# A nanobody against a PRC-barrel protein

The target is a PRC-barrel domain-containing protein, possibly a single domain of it. Its binding site combines largely nonpolar strand residues with loops carrying acidic, basic and proline side chains.

Target sequence: MVDRRLTQMHGLPVVLPDARILGIVHDVVLDEEARTCTHLFVTETTDTIIEGGMHVSIPWSWVRSISDVILLRWFPPTPIPRRPDS

Starting binder, a 120-residue nanobody: QVQLVESGGALVQPGGSLRLSCAASGFTVSTNTVSWYRQAPGKEREWVAAINILVNVISYEDSVKGRFTISRDDARNTVYLQMNSLKPEDTAVYYCARHPPLRERGREYWGQGTQVTVSS

Predicted starting complex, target first:
Amino acid sequence: MVDRRLTQMHGLPVVLPDARILGIVHDVVLDEEARTCTHLFVTETTDTIIEGGMHVSIPWSWVRSISDVILLRWFPPTPIPRRPDS
Amino acid sequence: QVQLVESGGALVQPGGSLRLSCAASGFTVSTNTVSWYRQAPGKEREWVAAINILVNVISYEDSVKGRFTISRDDARNTVYLQMNSLKPEDTAVYYCARHPPLRERGREYWGQGTQVTVSS
């Protein structure tokens, strides 16, 4: 088992299953009663993925692996980028 | 200006192999997410595979894992999709796309597509 200090989570890129970068981990959210991590707080989000570049909280259960990046196992379908008219 | 040009689409028999190329200009394939999508007639476009070597991620849609391999050639600024064990359901127009990197505003850029047909 590899453990990691919470401060070492800061700044990790969050990568979607299709290899697009969602944003950067700013914080990890805890449930203080359960004493468990519940979400990644992600900032600097890519505006073609998150409208307006808003900050998002990603449920811990969506995380597939943590290494030099955080890889998600799943992410909700995002709007399909527009194709050229034809 | 960002541009992507797909090539390599052909008619092949089931079980055959084909390599698609996505030649890029206006950006470097090694520092961007480059993806393959496909669209069969009458169906919605679906994601197939993606590569972002900057963060060491290569990813595939479940139905193509083990059959398709995405790779890159930095000297040619080109991304490849090696397709093996092709099935009739792989028939589609294949598009490559470049996704905006972190902190960059903008849209995805798409190639015009290359037709892959798998039939006897």

Numbering runs sequentially along each chain and follows no antibody convention. All structures and outcomes here are computed, so each verdict reflects a prediction and not a measured affinity.

In the starting model, the binder's three variable loops, CDR1, CDR2 and CDR3, gather around the target stretch from V15 to I24. CDR3 also reaches target E44, while framework residues meet target D18, I80, P81 and R83. Each candidate applies binder substitutions to the running best, initially the starting design, and is compared with it.

## The CDRs around target A19 to I24

Is V55I/H99F/E104D bad news for predicted binding? Yes, very bad news, and the starting design stays. Beforehand, binder V55 rests against target V69, binder H99 lies against target R20, and binder E104 grazes target D47. The candidate cannot be placed reliably on the target. Losing a polar ring beside the arginine may contribute, but the three substitutions cannot be judged separately.

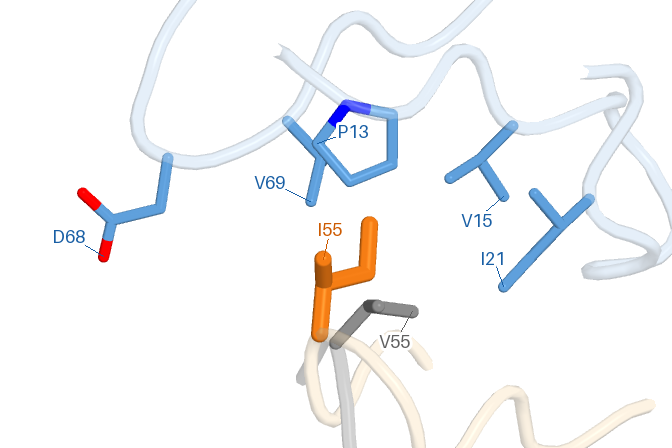
V55I is overlaid on the earlier pose near target V15, I21 and V69, with the old side chain gray, the new one orange and target residues blue. These views use one predicted model apiece and draw its polar contacts as dashes; the discussion ignores those that don't recur across predictions.

Is modelled binding enhanced by T33I? No, it is greatly diminished, and the candidate is set aside. In CDR1, T33 touches target A19 and hydrogen-bonds to its backbone. Isoleucine is bulkier and has no hydroxyl to make that bond, which may be why no dependable pose emerges in this background.

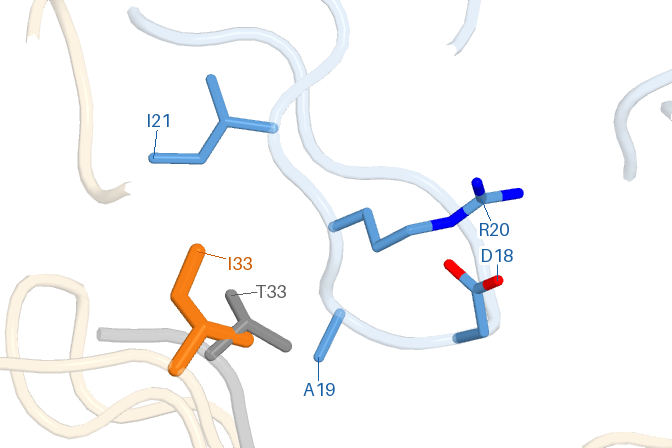
T33I is shown beside target D18, A19, R20 and I21.

How does T33I/P101T/E108D affect the bound state? It is predicted to be stabilised, and this candidate becomes the running best. Binder I33 trades threonine's contacts with target A19 for nonpolar packing against target I21. In CDR3, position 101 has no consistent contact before or after, and position 108 leaves target P81 to brush T48. Binder P100 and R103 gain contacts with target T46 and I24 respectively, while binder L102 loses target G23.

A substitution that does badly alone can thus belong to a favorable combination. Removing a proline and shortening an acidic side chain may let CDR3 settle in a way that accommodates I33.

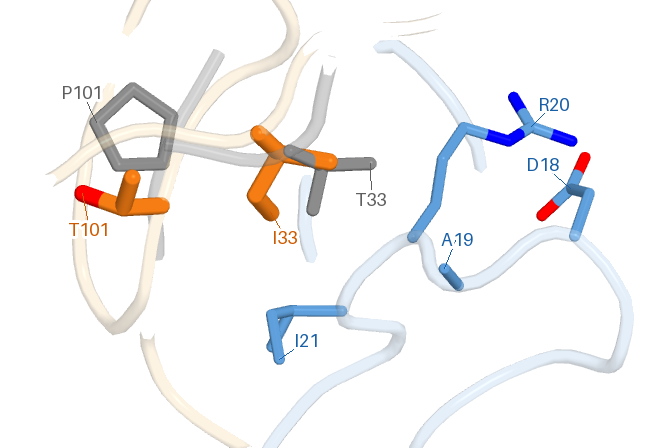
T33I and P101T are shown with target D18, A19, R20 and I21.

Is L102F predicted to be better, worse or a tie? Worse, so leucine stays. This CDR3 leucine sits against target P13 and I24, whereas phenylalanine meets target I21 and I24. Binder V57 gains target V15, but binder R103 loses its packing against target I24. The broad, flat ring may fit this nonpolar patch less well and disturb its neighbor.

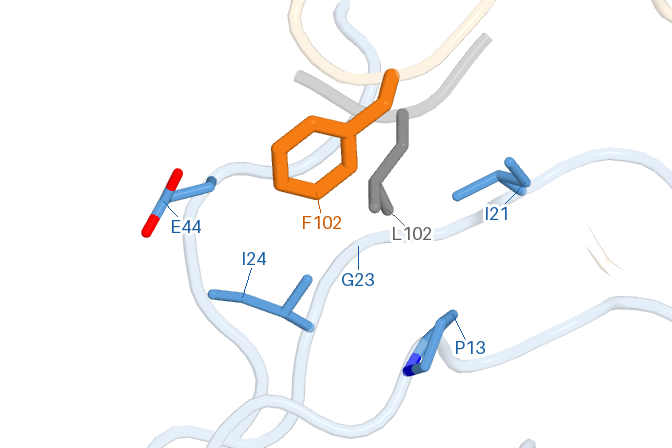
L102F is shown among target P13, I21, G23, I24 and E44.

## The flanks near target P17 and T48

Does S59Q sacrifice predicted binding strength? No, strength is roughly preserved, though the running best keeps serine. In CDR2, S59 hydrogen-bonds to the backbone of target P17, while glutamine leans against that proline instead. The new packing plausibly offsets the lost bond.

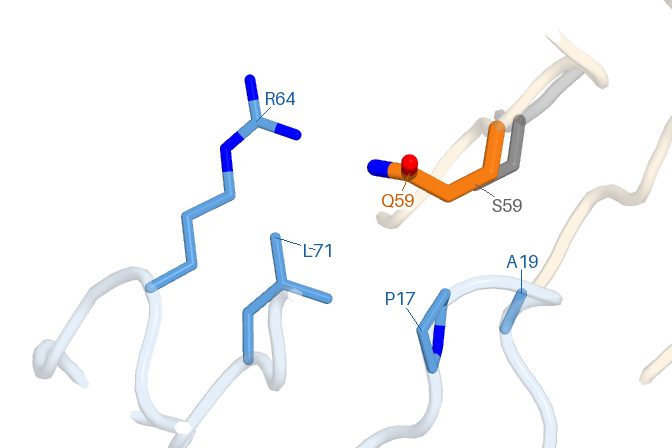
S59Q is shown near target P17, A19, R64 and L71.

Is D108E bad news for modelled binding? Yes, and aspartate is retained. Binder D108 only brushes target T48, whereas the longer glutamate hydrogen-bonds to it, so the contacts do not explain the decline. This reversal does isolate a benefit of aspartate in the running best. The candidate also keeps a defined pose and differs from the lone T33I candidate only by P101T, suggesting that T101 helps accommodate I33.

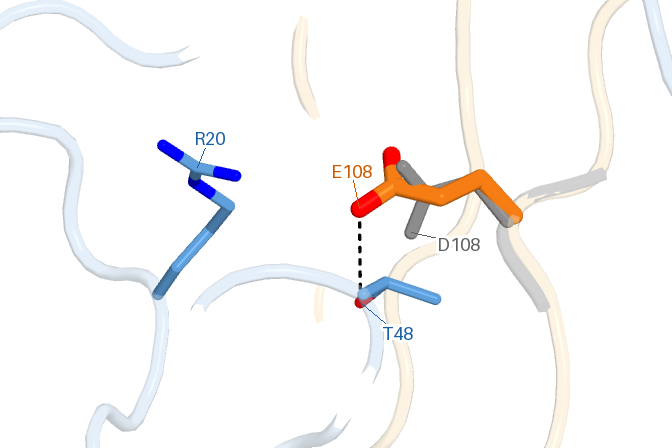
D108E is shown with target R20 and T48.

Does R107L enhance computed binding? No, it diminishes it sharply, and arginine stays. R107 in CDR3 makes only glancing contact with target T48, yet the leucine candidate has no reliable placement. So light a contact hardly accounts for the loss. Positive charge may matter near the target's acidic loop residues, or arginine may support the shape of CDR3.

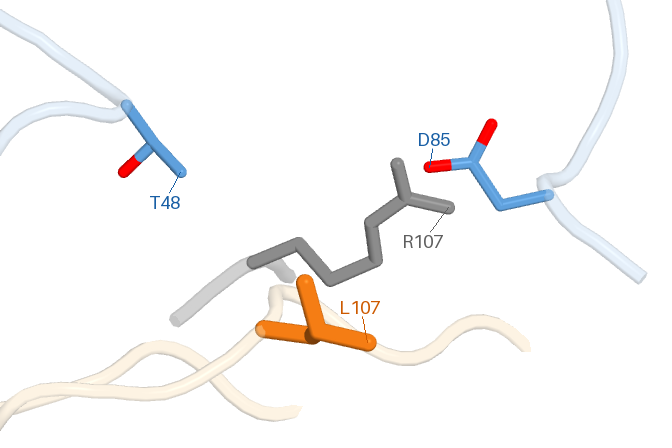
R107L is overlaid on the earlier pose beside target T48 and D85.

What does S59Y do to the bound state? It is strongly destabilised in the prediction, and the substitution is dropped. Serine's hydrogen bond to the backbone of target P17 gives way to an uncertain pose. Since glutamine is tolerated without that bond, the likelier problem is tyrosine's rigid, bulky ring.

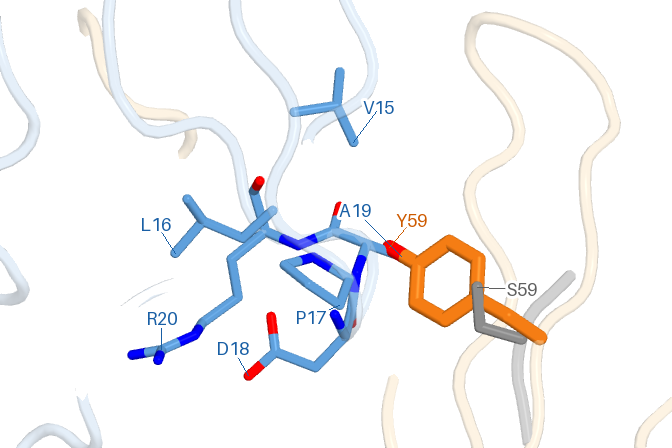
S59Y is overlaid on the earlier pose along target V15 to R20.

## CDR3 and the CDR1 periphery

Does H99E come out better, worse or tied in the prediction? Far worse, so histidine stays. H99 in CDR3 lies against target R20, and glutamate might seem a natural salt-bridge partner, but no convincing complex results. Histidine's ring may offer a packing surface that a carboxylate cannot replace.

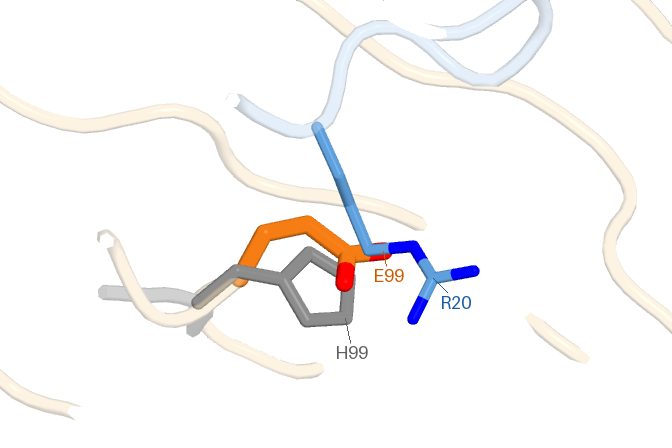
H99E is overlaid on the earlier pose next to target R20.

Does R107Y cost binding strength? Yes, a large loss is predicted, and the running best is unchanged. Binder R107 skims target T48, while the tyrosine candidate has no trustworthy pose. Both an aliphatic and an aromatic replacement now fare badly, pointing to a need for arginine's charge or reach.

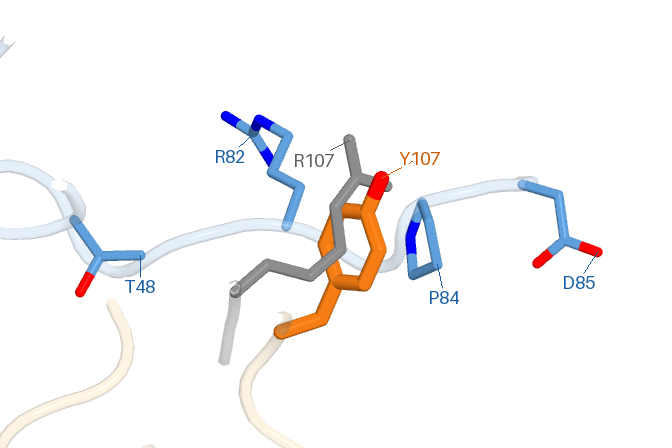
R107Y is shown near target T48, R82, P84 and D85.

Is T28S bad news for predicted binding? No, it is neither good nor bad, and threonine is kept. Neither side chain makes lasting contact with the target from this CDR1 position, so removing a methyl group probably leaves the interface undisturbed.

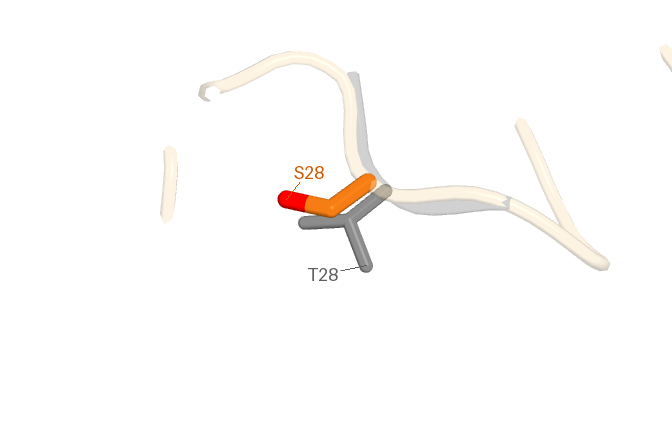
T28S is shown with no target residue close enough to draw.

## CDR2 near target A19 and L71

Is modelled binding enhanced by S59K? Yes, and this candidate becomes the running best. Binder position 59 gives up its hydrogen bond to the backbone of target P17 and now packs against target A19 and L71. Lysine's slender, flexible chain may reach nonpolar surface that serine and glutamine miss, without the width of tyrosine. A charged residue can contribute through its hydrocarbon stem as well as its tip.

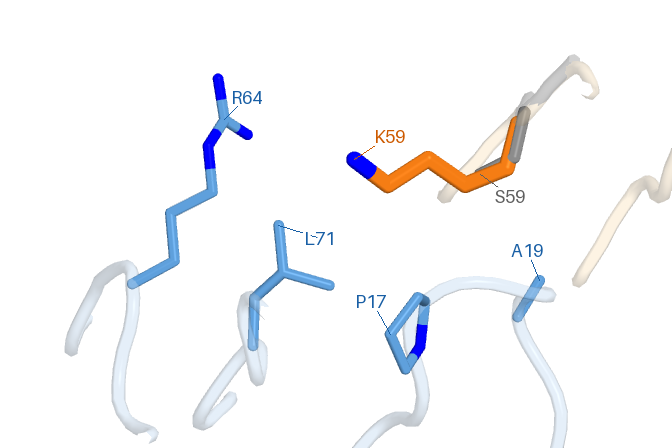
S59K is shown with target P17, A19, R64 and L71.

## CDR3 across the nonpolar patch and acidic loop

How would you characterise the impact of P100L/R103G/R107P on the bound state? It is predicted to be greatly destabilised, and none of these is kept. In the running best, binder P100 rests on target T46, and binder R103 lies against target I24 and forms a salt bridge with target E44. Binder R107 now has a salt bridge too, with target D85. The candidate has no settled pose. It removes both positive charges and probably changes the loop's shape, so no single substitution can be blamed.

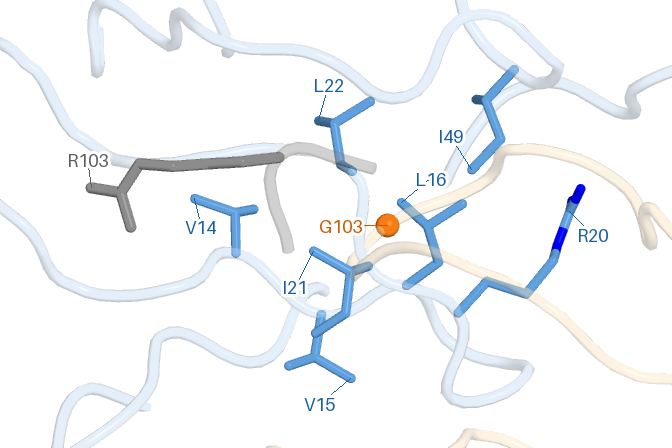
R103G is overlaid on the earlier pose, with target residues including R20, I21, L22 and I49.

Better, worse or a tie: what is predicted for L102R? Far worse, and leucine remains. Binder L102 now nestles among target P13, I21 and I24, whereas the arginine candidate cannot be positioned with confidence. Burying a charge in this nonpolar patch would probably be costly.

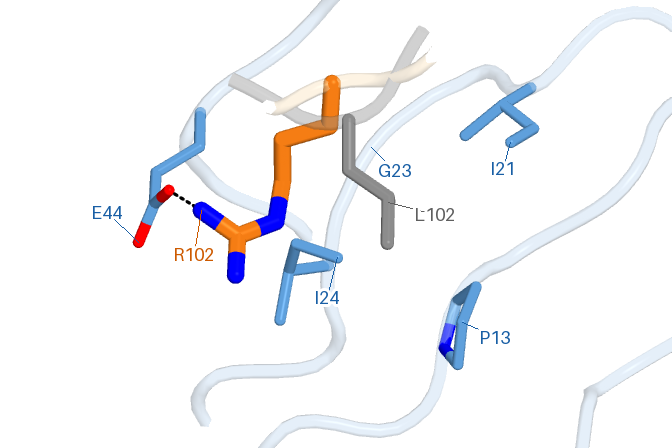
L102R is shown among target P13, I21, G23, I24 and E44.

Does R103V sacrifice computed binding strength? Yes, severely, and it is discarded. Valine can neither replace the salt bridge from binder R103 to target E44 nor match its reach across target I24, and the pose becomes uncertain. This single substitution shows that the arginine matters in the model, probably for both charge and length.

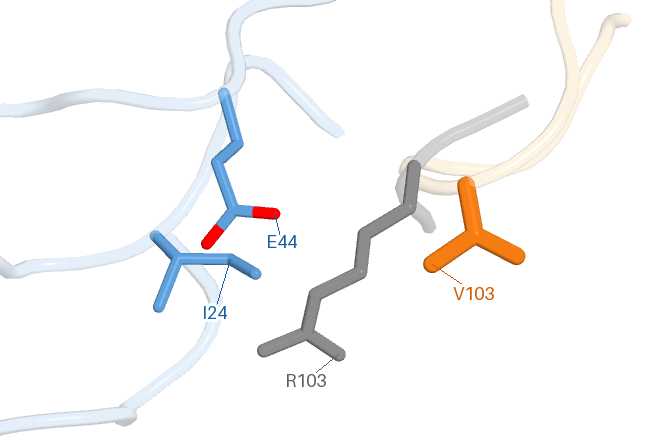
R103V is overlaid on the earlier pose beside target I24 and E44.

Is H99D bad news for expected binding? Yes, very bad news, and H99 stays. Histidine's contact with target R20 gives way to an ill-defined complex, as with glutamate. Acids of both lengths fare badly, supporting the inference that histidine's shape or hydrogen bonding matters more here than an opposite charge.

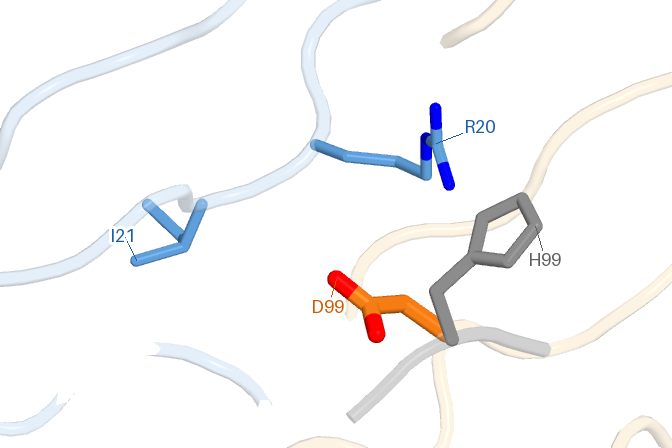
H99D is overlaid on the earlier pose near target R20 and I21.

Does A50S/R103F/R105T enhance predicted binding? No, binding is much diminished, and the running best stands. Beforehand, A50 in CDR2 grazes target D18 and A19, binder R103 engages target I24 and E44, and R105 in CDR3 brushes target D47. No reliable pose remains. Losing R103 is a plausible cause given the valine result, but the other substitutions may contribute.

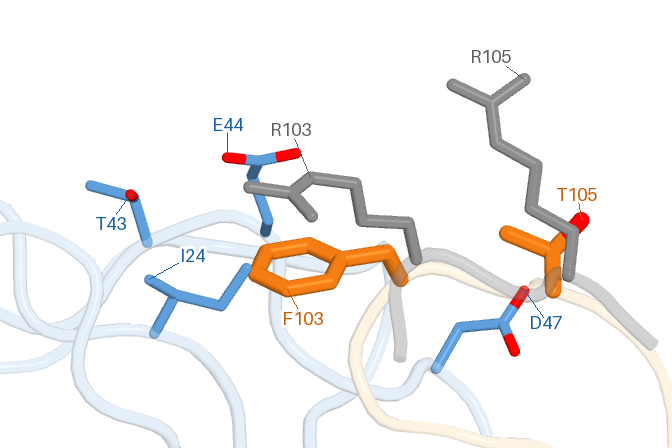
R103F and R105T are overlaid on the earlier pose with target I24, T43, E44 and D47.

## CDR2 and the surface around target I21

What is the impact of I53G on the bound state? It is predicted to be stabilised, and the candidate becomes the running best. Neither residue at this CDR2 position keeps a contact with the target, although binder I33 gains packing against target R20. The benefit is probably indirect: glycine removes bulk and permits backbone angles that may let neighboring loops settle more closely.

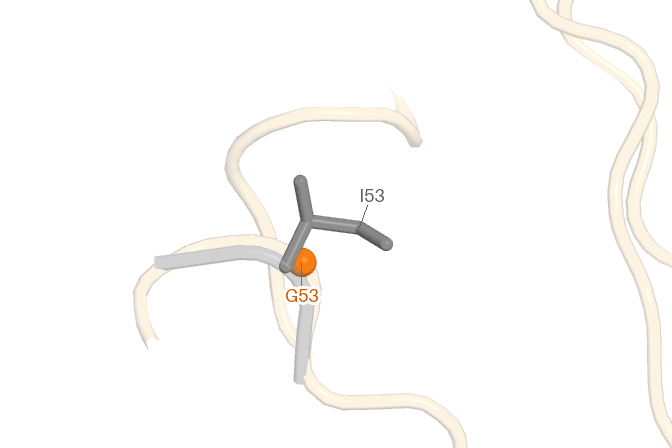
I53G is shown with no target residue near enough to draw.

Is L102M better, worse or a tie in the model? Worse, so leucine is retained. Methionine keeps target I21 and I24 and adds a backbone hydrogen bond with target T46, but loses target P13. Binder L54 and P100 gain target I21 and T48 respectively, while binder R103 loses target I24. Phenylalanine shows the same losses, suggesting that these particular contacts outweigh the ones gained.

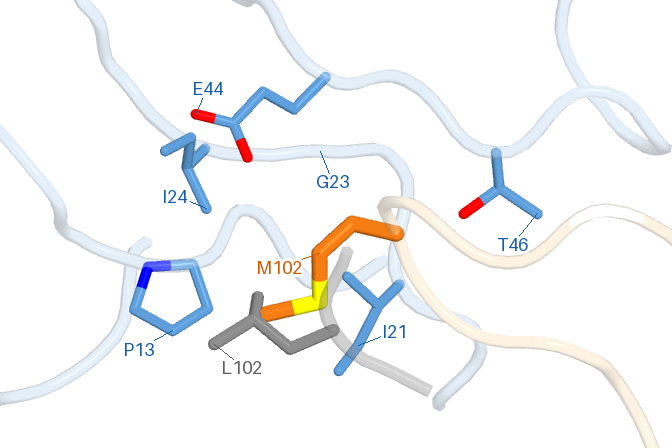
L102M is shown with target P13, I21, I24, E44 and T46.

## The whole interface

The overall best design carries T33I/I53G/S59K/P101T/E108D. It ranks far above the start in predicted binding, and its interface is modelled with confidence.

Final sequence: QVQLVESGGALVQPGGSLRLSCAASGFTVSTNIVSWYRQAPGKEREWVAAINGLVNVIKYEDSVKGRFTISRDDARNTVYLQMNSLKPEDTAVYYCARHPTLRERGRDYWGQGTQVTVSS

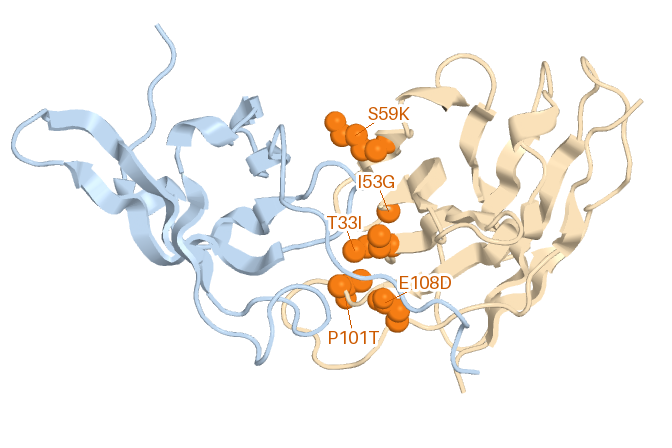
The final complex shows the target in pale blue and the binder in pale orange, with side chains that differ from the start as orange spheres.

The predictions favor a CDR3 with histidine at 99 against target R20, leucine at 102 on target P13, I21 and I24, and arginine at 103 spanning target I24 and E44. They also favor arginine at 107 and aspartate at 108, although neither is a prominent contact in the final model. Binder P100 meets target T46, and binder R105 forms a salt bridge with target D47, but neither is tested alone.

Elsewhere, the predictions prefer lysine at binder 59, which ends up against target P17 and A19 despite the nearby positive charge of target R64, and glycine at binder 53. Binder I33 covers target R20 and I21, but is favored only in company with T101 and D108. Supporting contacts join binder N52 to the backbone of target A19, and binder V55 to target V69. In the unvaried framework, W47 meets target D18, while Y37, R45 and W110 hold the target loop from I80 to P84.

On the binder, the predictions argue against acids at 99, tyrosine at 59, phenylalanine, methionine or arginine at 102, and removal of the arginines at 103 and 107. They favor side chains that fit the target's nonpolar patch closely, backed by positive charges facing its acidic loops.